The target was an Immunity 53 family protein from Fibrella, or possibly one domain of it.

Target sequence: MNELQSTLQWISDWFKVNCDGDWEHENQIMIQTISNPGWLLTVDLSDTTLENIEREETFDNSETDWYFYTISEKKFTGSGDLSKLPSLLYAFQENALLSQE

Starting minibinder sequence: MKEVIIKDITYKLFRSIDGDKIFALAYDKNDNILGIGMYNAKTEKARIPIADLDKESSKLIEAVMKDVYKNLGLSEVVSKFGVSKVKQ

Co-folded model of the target and the binder:
């Protein structure tokens, strides 16, 4: 299983661990394109071990080489150029793993 | 966290942890997220990857982020640019 496949499986397992019959009706992982063009990744964090995290990372090299995210107010919110969806997913996973340690 | 409304889009503005950036989370009138913008004061550049934003609104939110970074009051920003007052 390559690194991206492993990250996607981990994210699925993370979501499953937080499901309790109610939480999954109020909380989503959303991946969408935006017209800049680029990606938007959001993860609802309410009632998870991540809900109180305050974190950010930014990288902006050029119009085709940028991403950034914030974790604040019980939500991961990240955006990146069209090549950066894996980077955003890795960033979410990294923060979630650090909070479990 | 400060809020401004431009053409029915609500922007929640906050300073980065390192203090060098202002972020703007954008929501439509139904509380759907449209994207997140960033102004970096060290580079004086903004990145505004927010869905369906017209050119005027993009210029306004960039100017608002710059004014928030300089610690100007939002009422002074509203007066200068004609945007709605923020809820805090």
């Amino acid at each position: 299983m390559n690194e991206l496949q492993s990250t996607l499986q981990w994210i699925s397992d993370w979501f499953k661990v937080n499901c309790d019959g109610d939480w999954e009706h109020e909380n989503q992982i959303m991946i969408q394109t935006i017209s800049n063009p680029g990606w938007l990744l959001t993860v609802d964090l309410s009632d998870t071990t991540l809900e109180n995290i305050e974190r950010e990372e930014t990288f902006d090299n050029s119009e085709t080489d940028w991403y950034f995210y914030t974790i604040s107010e019980k939500k991961f919110t990240g955006s990146g150029d069209l090549s950066k969806l894996p980077s955003l997913l890795y960033a979410f996973q990294e923060n979630a793993l650090l909070s479990q340690e | 966290m400060k809020e401004v409304i431009i053409k029915d889009i609500t922007y929640k503005l906050f300073r980065s942890i390192d203090g060098d950036k202002i972020f703007a989370l954008a929501y439509d009138k139904n509380d759907n997220i449209l994207g997140i913008g960033m102004y970096n004061a060290k580079t004086e550049k903004a990145r505004i990857p927010i869905a369906d934003l017209d050119k005027e609104s993009s210029k306004l939110i960039e100017a608002v982020m710059k004014d928030v970074y300089k610690n100007l009051g939002l009422s002074e920003v509203v007066s200068k640019f004609g945007v709605s007052k923020v809820k805090q």

All structures and changes in binding described here were predicted by computation, and none was measured.

## Candidate 1

The binder replacements Ile36Tyr, Pro49Val and Asp52His were predicted to diminish binding sharply relative to the template, the best design so far and here the starting one. Ile36 had rested on the target's Phe68, Thr70 and Thr77, and Pro49 in a patch including Ile34, Trp66 and Phe68, while Asp52 only grazed the target. No reliable complex emerged, so disruption of these nonpolar contacts was only a possible cause. The template stayed.

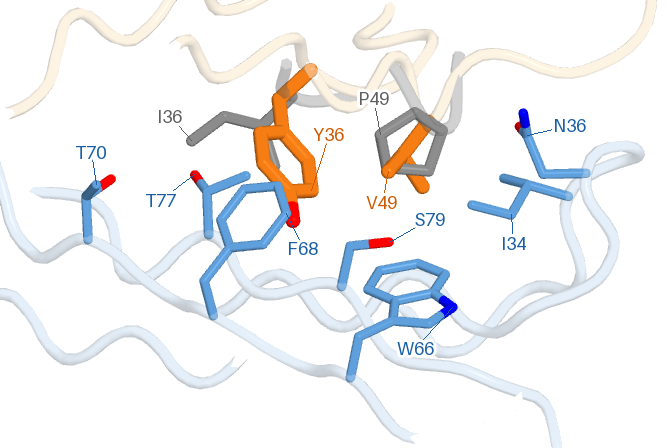
Ile36Tyr and Pro49Val are overlaid on the template's pose near target Trp66, Phe68 and Thr77, with old side chains gray, new ones orange and target residues blue. The close-ups each come from a single predicted structure, whose polar contacts are dashed; some don't hold up in repeat predictions, and the text doesn't count them.

## Candidate 2

Ile33Gln, Pro49Gln and Ile50Asp together underperformed badly in silico. Binder Gln33 exchanged packing on target Thr42 for hydrogen bonds to Lys75 and Thr77. Gln49 lacked proline's contacts with target Phe68 and Ser79, and the backbone hydrogen bond of position 50 moved from target Asn36 to Ser35. Polar groups must shed water to pair up, so the new bonds may not have repaid the lost packing.

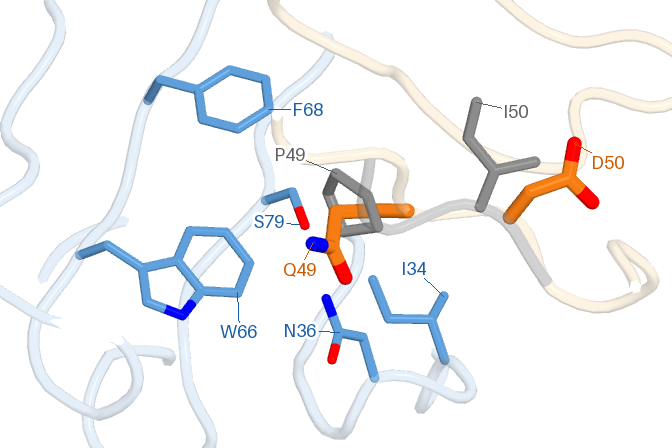
Pro49Gln and Ile50Asp are shown with target Ile34, Asn36, Trp66 and Phe68.

## Candidate 3

Ile17Leu, Gly37Ala and Met38Leu were expected to help, and all three entered the new template. In a binder loop, Leu17 kept the contacts with target Arg55 and Glu56 but not Glu54. On the fourth strand, Leu38 covered target Thr58 and Phe68 as methionine had, and Ala37 remained marginal. Binder Ile33 and Ile36 gained contacts with target Met30 and Gly78, respectively. Alanine and leucine are less flexible than glycine and methionine and perhaps steadied the strand, though no replacement was tested alone.

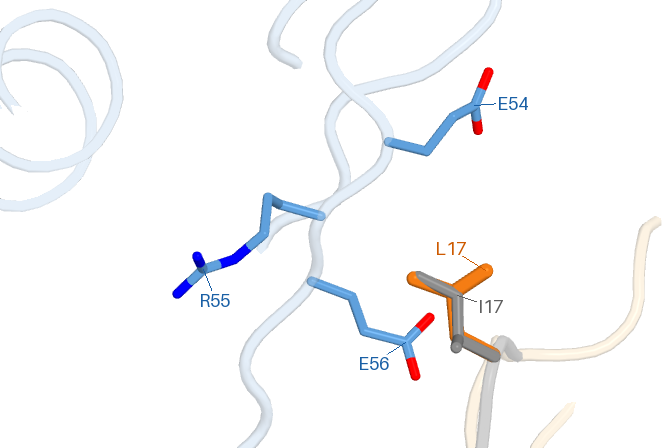
Ile17Leu is shown beside target Glu54, Arg55 and Glu56.

## Candidate 4

Leu17Tyr with Ile36Phe was expected to hurt considerably, and neither was kept. Binder Tyr17 retained the backbone hydrogen bond to target Glu56 but lost the packing on Arg55 and Glu56. Phe36 added target Tyr69 and Thr70 to isoleucine's contacts, while binder Ile33 left target Thr42. The larger ring touched more residues but may have displaced its neighbors.

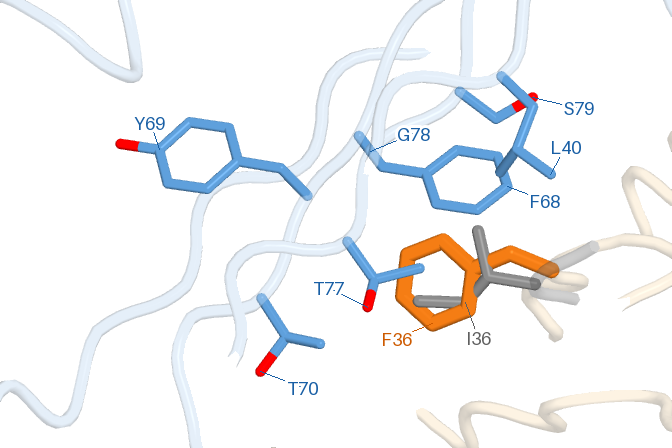
Ile36Phe is shown against target Phe68, Tyr69, Thr70, Thr77 and Gly78.

## Candidate 5

With Ser16Asp, Ala37Gly and Asn40Asp, binding was predicted to diminish greatly. Binder Asp16 brought a negative charge against target Glu56, which serine had only brushed. Repulsion may have shifted this loop, since Leu17 lost target Arg55 and Asp18 lost its backbone hydrogen bond to Glu56. Gly37 undid an earlier replacement, and position 40 still had no lasting contact. A new salt bridge from binder Lys12 to target Glu73 did not rescue the candidate.

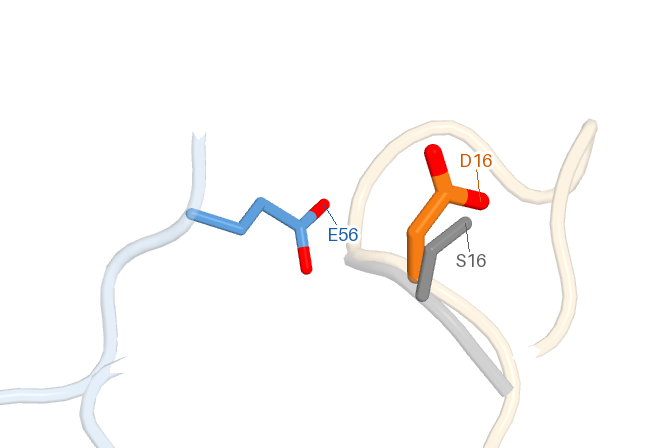
Ser16Asp is shown next to target Glu56.

## Candidate 6

The candidate carrying Asp18Asn and Leu34Ile underperformed the template in silico. Neutral Asn18 removed a like-charge pairing with target Glu56, but the backbone hydrogen bond to that residue disappeared too. Binder position 34 skimmed target Ile34 and Leu40 both before and after. The loop's hydrogen bond may have been worth more than relief from repulsion, and Asp18 stayed.

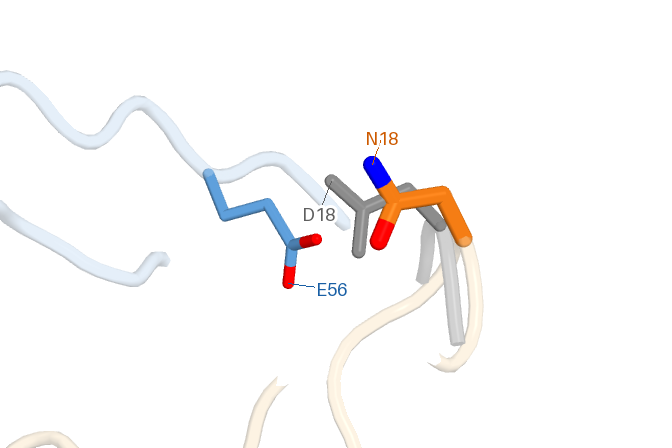
Asp18Asn is shown with target Glu56.

## Candidate 7

Lys21Glu, Ile36Leu and Pro49Phe were predicted to diminish binding severely and were dropped. In the template, Lys21 lay on target Thr58, and both Ile36 and Pro49 touched target Phe68. The candidate had no trustworthy pose. Added negative charge near an acidic surface, altered branching at 36 and a bulky ring at 49 were all plausible liabilities.

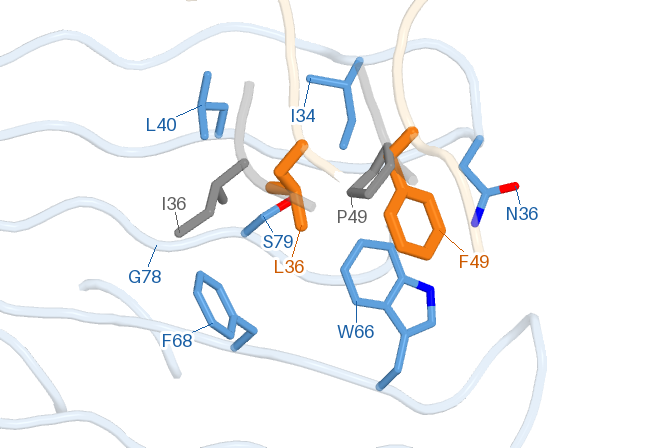
Ile36Leu and Pro49Phe are shown with target Ile34, Asn36, Trp66 and Phe68.

## Candidate 8

Combining Phe14Tyr, Phe23Leu and Ile33Lys was expected to hurt a great deal. Binder Phe23, on the third strand, had spanned target Glu56, Thr58, Phe68 and Thr70, whereas the smaller leucine scarcely reached Glu56 and Phe68. Lys33 gave up isoleucine's packing on target Met30, Leu40 and Thr42, and Tyr14 left target Thr70. Nonpolar packing thus thinned at three sites, which probably explained the result.

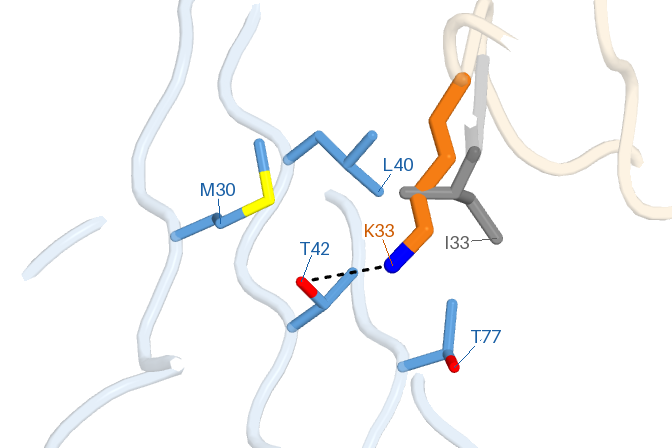
Ile33Lys is shown near target Met30, Leu40, Thr42 and Thr77.

## Candidate 9

Phe14Leu, Leu38Val and Arg47Thr underperformed by a wide margin in silico. Binder Arg47, on the fifth strand, had formed salt bridges with target Asp60 and Glu63 while lying against Trp66 and Phe68. Threonine offered neither that charge nor that reach. The other replacements shortened side chains that had touched target Thr70, Thr58 and Phe68. Without a dependable pose, these possible losses could not be separated.

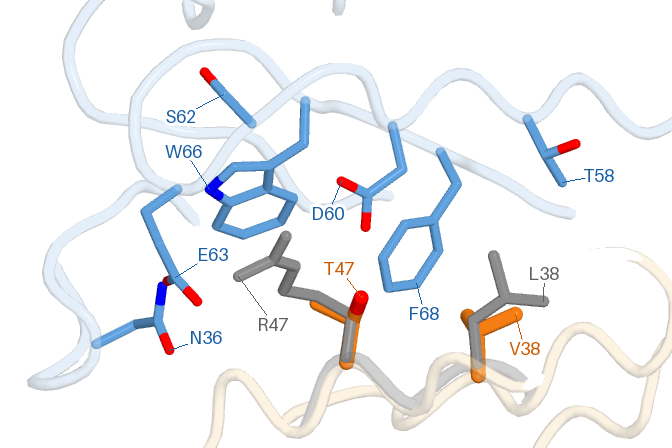
Arg47Thr and Leu38Val are overlaid on the template's pose near target Thr58, Asp60, Glu63, Trp66 and Phe68.

## Candidate 10

Leu38Ser, Ile50Ala and Ala51Phe were expected to hurt substantially, and the template was retained. No credible complex was modelled. Small, polar serine was unlikely to cover target Thr58 and Phe68 as Leu38 had. In the binder's loop, Ile50 had lacked a persistent contact and Ala51 had just grazed target Ser35, so their part was unclear.

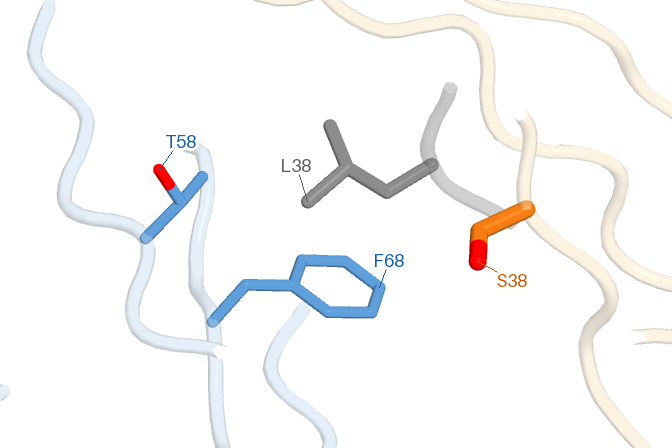
Leu38Ser is shown beside target Thr58 and Phe68.

## Candidate 11

Pairing Ile36Phe with Leu38Met was predicted to diminish binding markedly. Binder Phe36 again spread onto target Tyr69 and Thr70, now adding a backbone hydrogen bond to Ser79. Met38, the starting residue, kept leucine's contacts with target Thr58 and Phe68. The contacts did not explain the decline, although its recurrence in both Phe36 candidates cast suspicion on the ring.

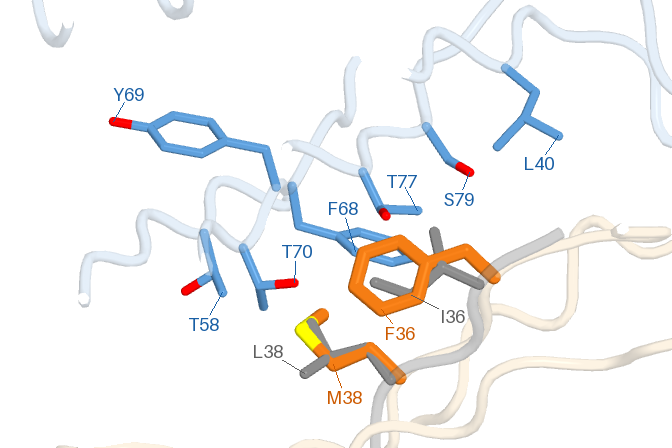
Ile36Phe and Leu38Met are shown against target Thr58, Phe68, Tyr69, Thr70 and Ser79.

## Candidate 12

In silico, Ile50Val with Ala51Ser heavily underperformed the template. Binder Ser51 gained a backbone hydrogen bond to target Ser35, which Val50 touched only lightly. Elsewhere, binder Leu25, Ile33 and Ile36 lost their respective contacts with target Thr77, Met30 and Gly78. The loop replacements may have changed how the binder sat, but the contacts gave no clear reason for so large a drop.

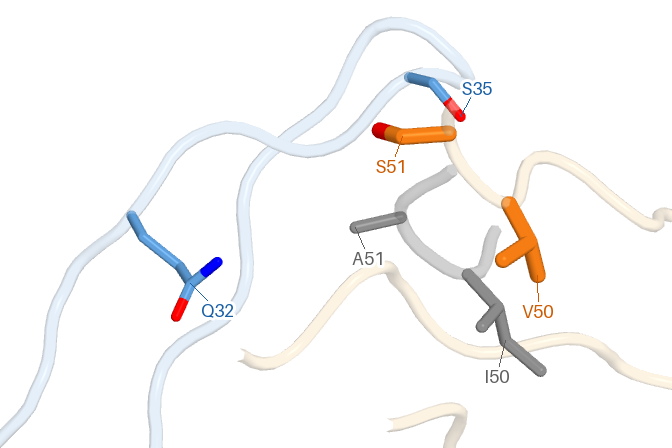
Ala51Ser and Ile50Val are shown near target Gln32 and Ser35.

## Candidate 13

Phe14Asn and Pro49Ala were expected neither to help nor to hurt, so the template stood. Binder Asn14 lost phenylalanine's packing on target Thr70, and Ala49 kept Trp66 but let go of target Ile34, Asn36 and Phe68. Those contacts therefore seemed dispensable, at least in this pairing. Earlier declines involving positions 14 and 49 may have reflected the particular side chains introduced or the accompanying replacements.

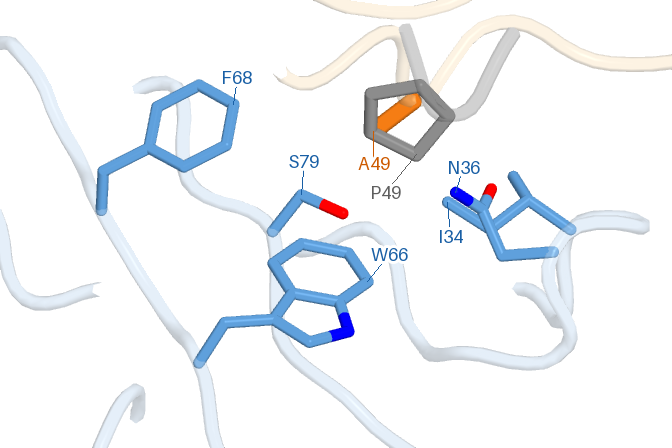
Pro49Ala is shown with target Ile34, Asn36, Trp66 and Phe68.

## Candidate 14

A steep fall in binding was predicted for Ser16Lys with Arg47Lys, which gave no convincing pose. Lysine preserved the charge at binder position 47 but lacked arginine's flat guanidinium group, which can share hydrogen bonds between carboxylates and lie against aromatic rings. Target Asp60, Glu63 and Trp66 may need that shape, although Lys16, replacing a serine at the edge of target Glu56, could also have been responsible.

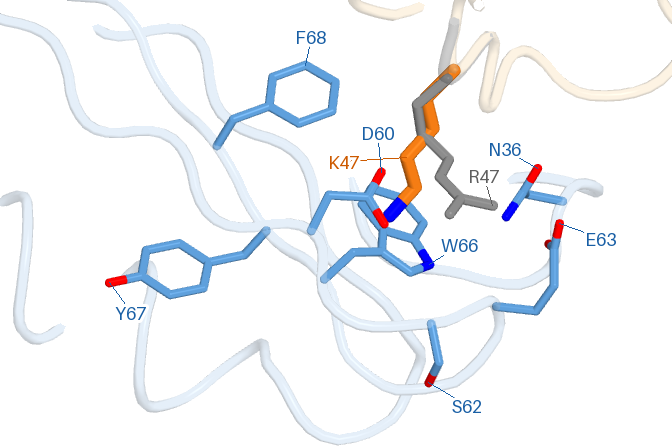
Arg47Lys is overlaid on the template's pose near target Asp60, Glu63, Trp66 and Phe68.

## Candidate 15

Leu17His and Asp18Lys were expected to hurt badly. Both template residues had made backbone hydrogen bonds to target Glu56, and Leu17 had also packed on Arg55 and Glu56. Lysine offered a complementary charge, yet the binder could not be placed with any certainty. As with Asp18Asn, preserving the loop's shape may have mattered more than matching charges.

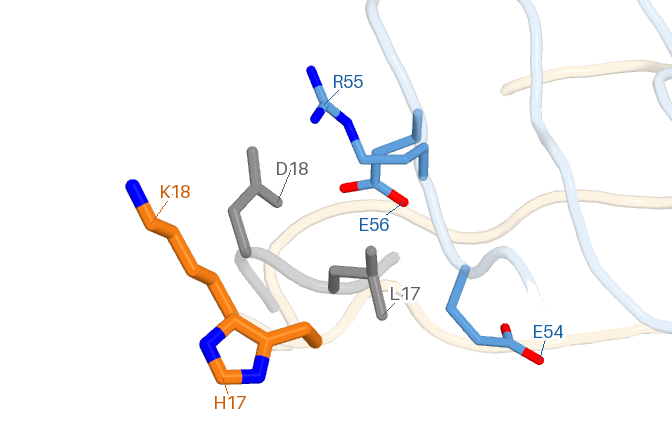
Leu17His and Asp18Lys are overlaid on the template's pose beside target Glu54, Arg55 and Glu56.

## Candidate 16

Leu25Glu with Ala51Ser was predicted to boost binding, and both were carried forward. On the binder's third strand, Glu25 traded leucine's packing on target Thr77 for a salt bridge with Lys75, which also gained a hydrogen bond from binder Tyr27. Ser51 hydrogen-bonded to the backbone of target Ser35, where alanine had made only slight contact. Because Ala51Ser had also appeared in the much poorer candidate 12, the Lys75 pairing was an attractive explanation, though an unproven one.

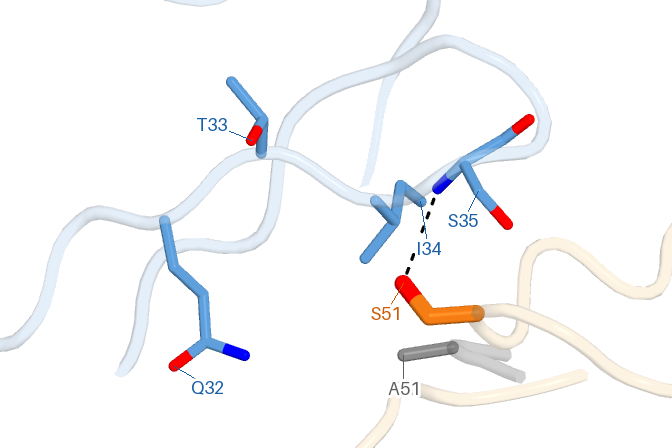
Ala51Ser is shown beside target Gln32, Thr33, Ile34 and Ser35.

## The final design and the target's preferences

Candidate 16 was the best design overall and outperformed the start in silico, carrying Ile17Leu, Leu25Glu, Gly37Ala, Met38Leu and Ala51Ser.

Final sequence: MKEVIIKDITYKLFRSLDGDKIFAEAYDKNDNILGIALYNAKTEKARIPISDLDKESSKLIEAVMKDVYKNLGLSEVVSKFGVSKVKQ

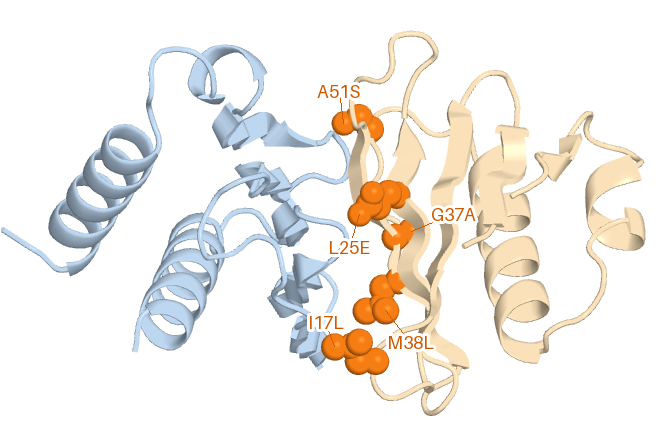
The final complex is shown with the target pale blue, the binder pale orange and side chains that differ from the start as orange spheres.

The predictions favored nonpolar cover over the target's strands around Thr58, Phe68 and Thr77, supplied by binder Phe23, Ile36 and Leu38, with Ile33 on target Leu40 and Thr42. Around this center, they favored arginine at binder position 47 for target Asp60, Glu63 and Trp66, and glutamate at 25 for target Lys75. Two binder loops completed the interface: Leu17 and Asp18 held target Glu56 through backbone hydrogen bonds, and residues 48 to 52, including the small, polar Ser51, bonded to target Ser35 and Asn36. Positions 14 and 49 tolerated asparagine and alanine together.

The predictions argued against aromatic rings or leucine at binder position 36, shorter side chains at 23 and 38, polar ones at 33, and replacing Ser16, Asp18, Arg47 or Ile50. Every candidate combined replacements, so these preferences remained inferences. Overall, the predictions favored preserving the central packing and loop hydrogen bonds while adding well-placed polar partners at the edges.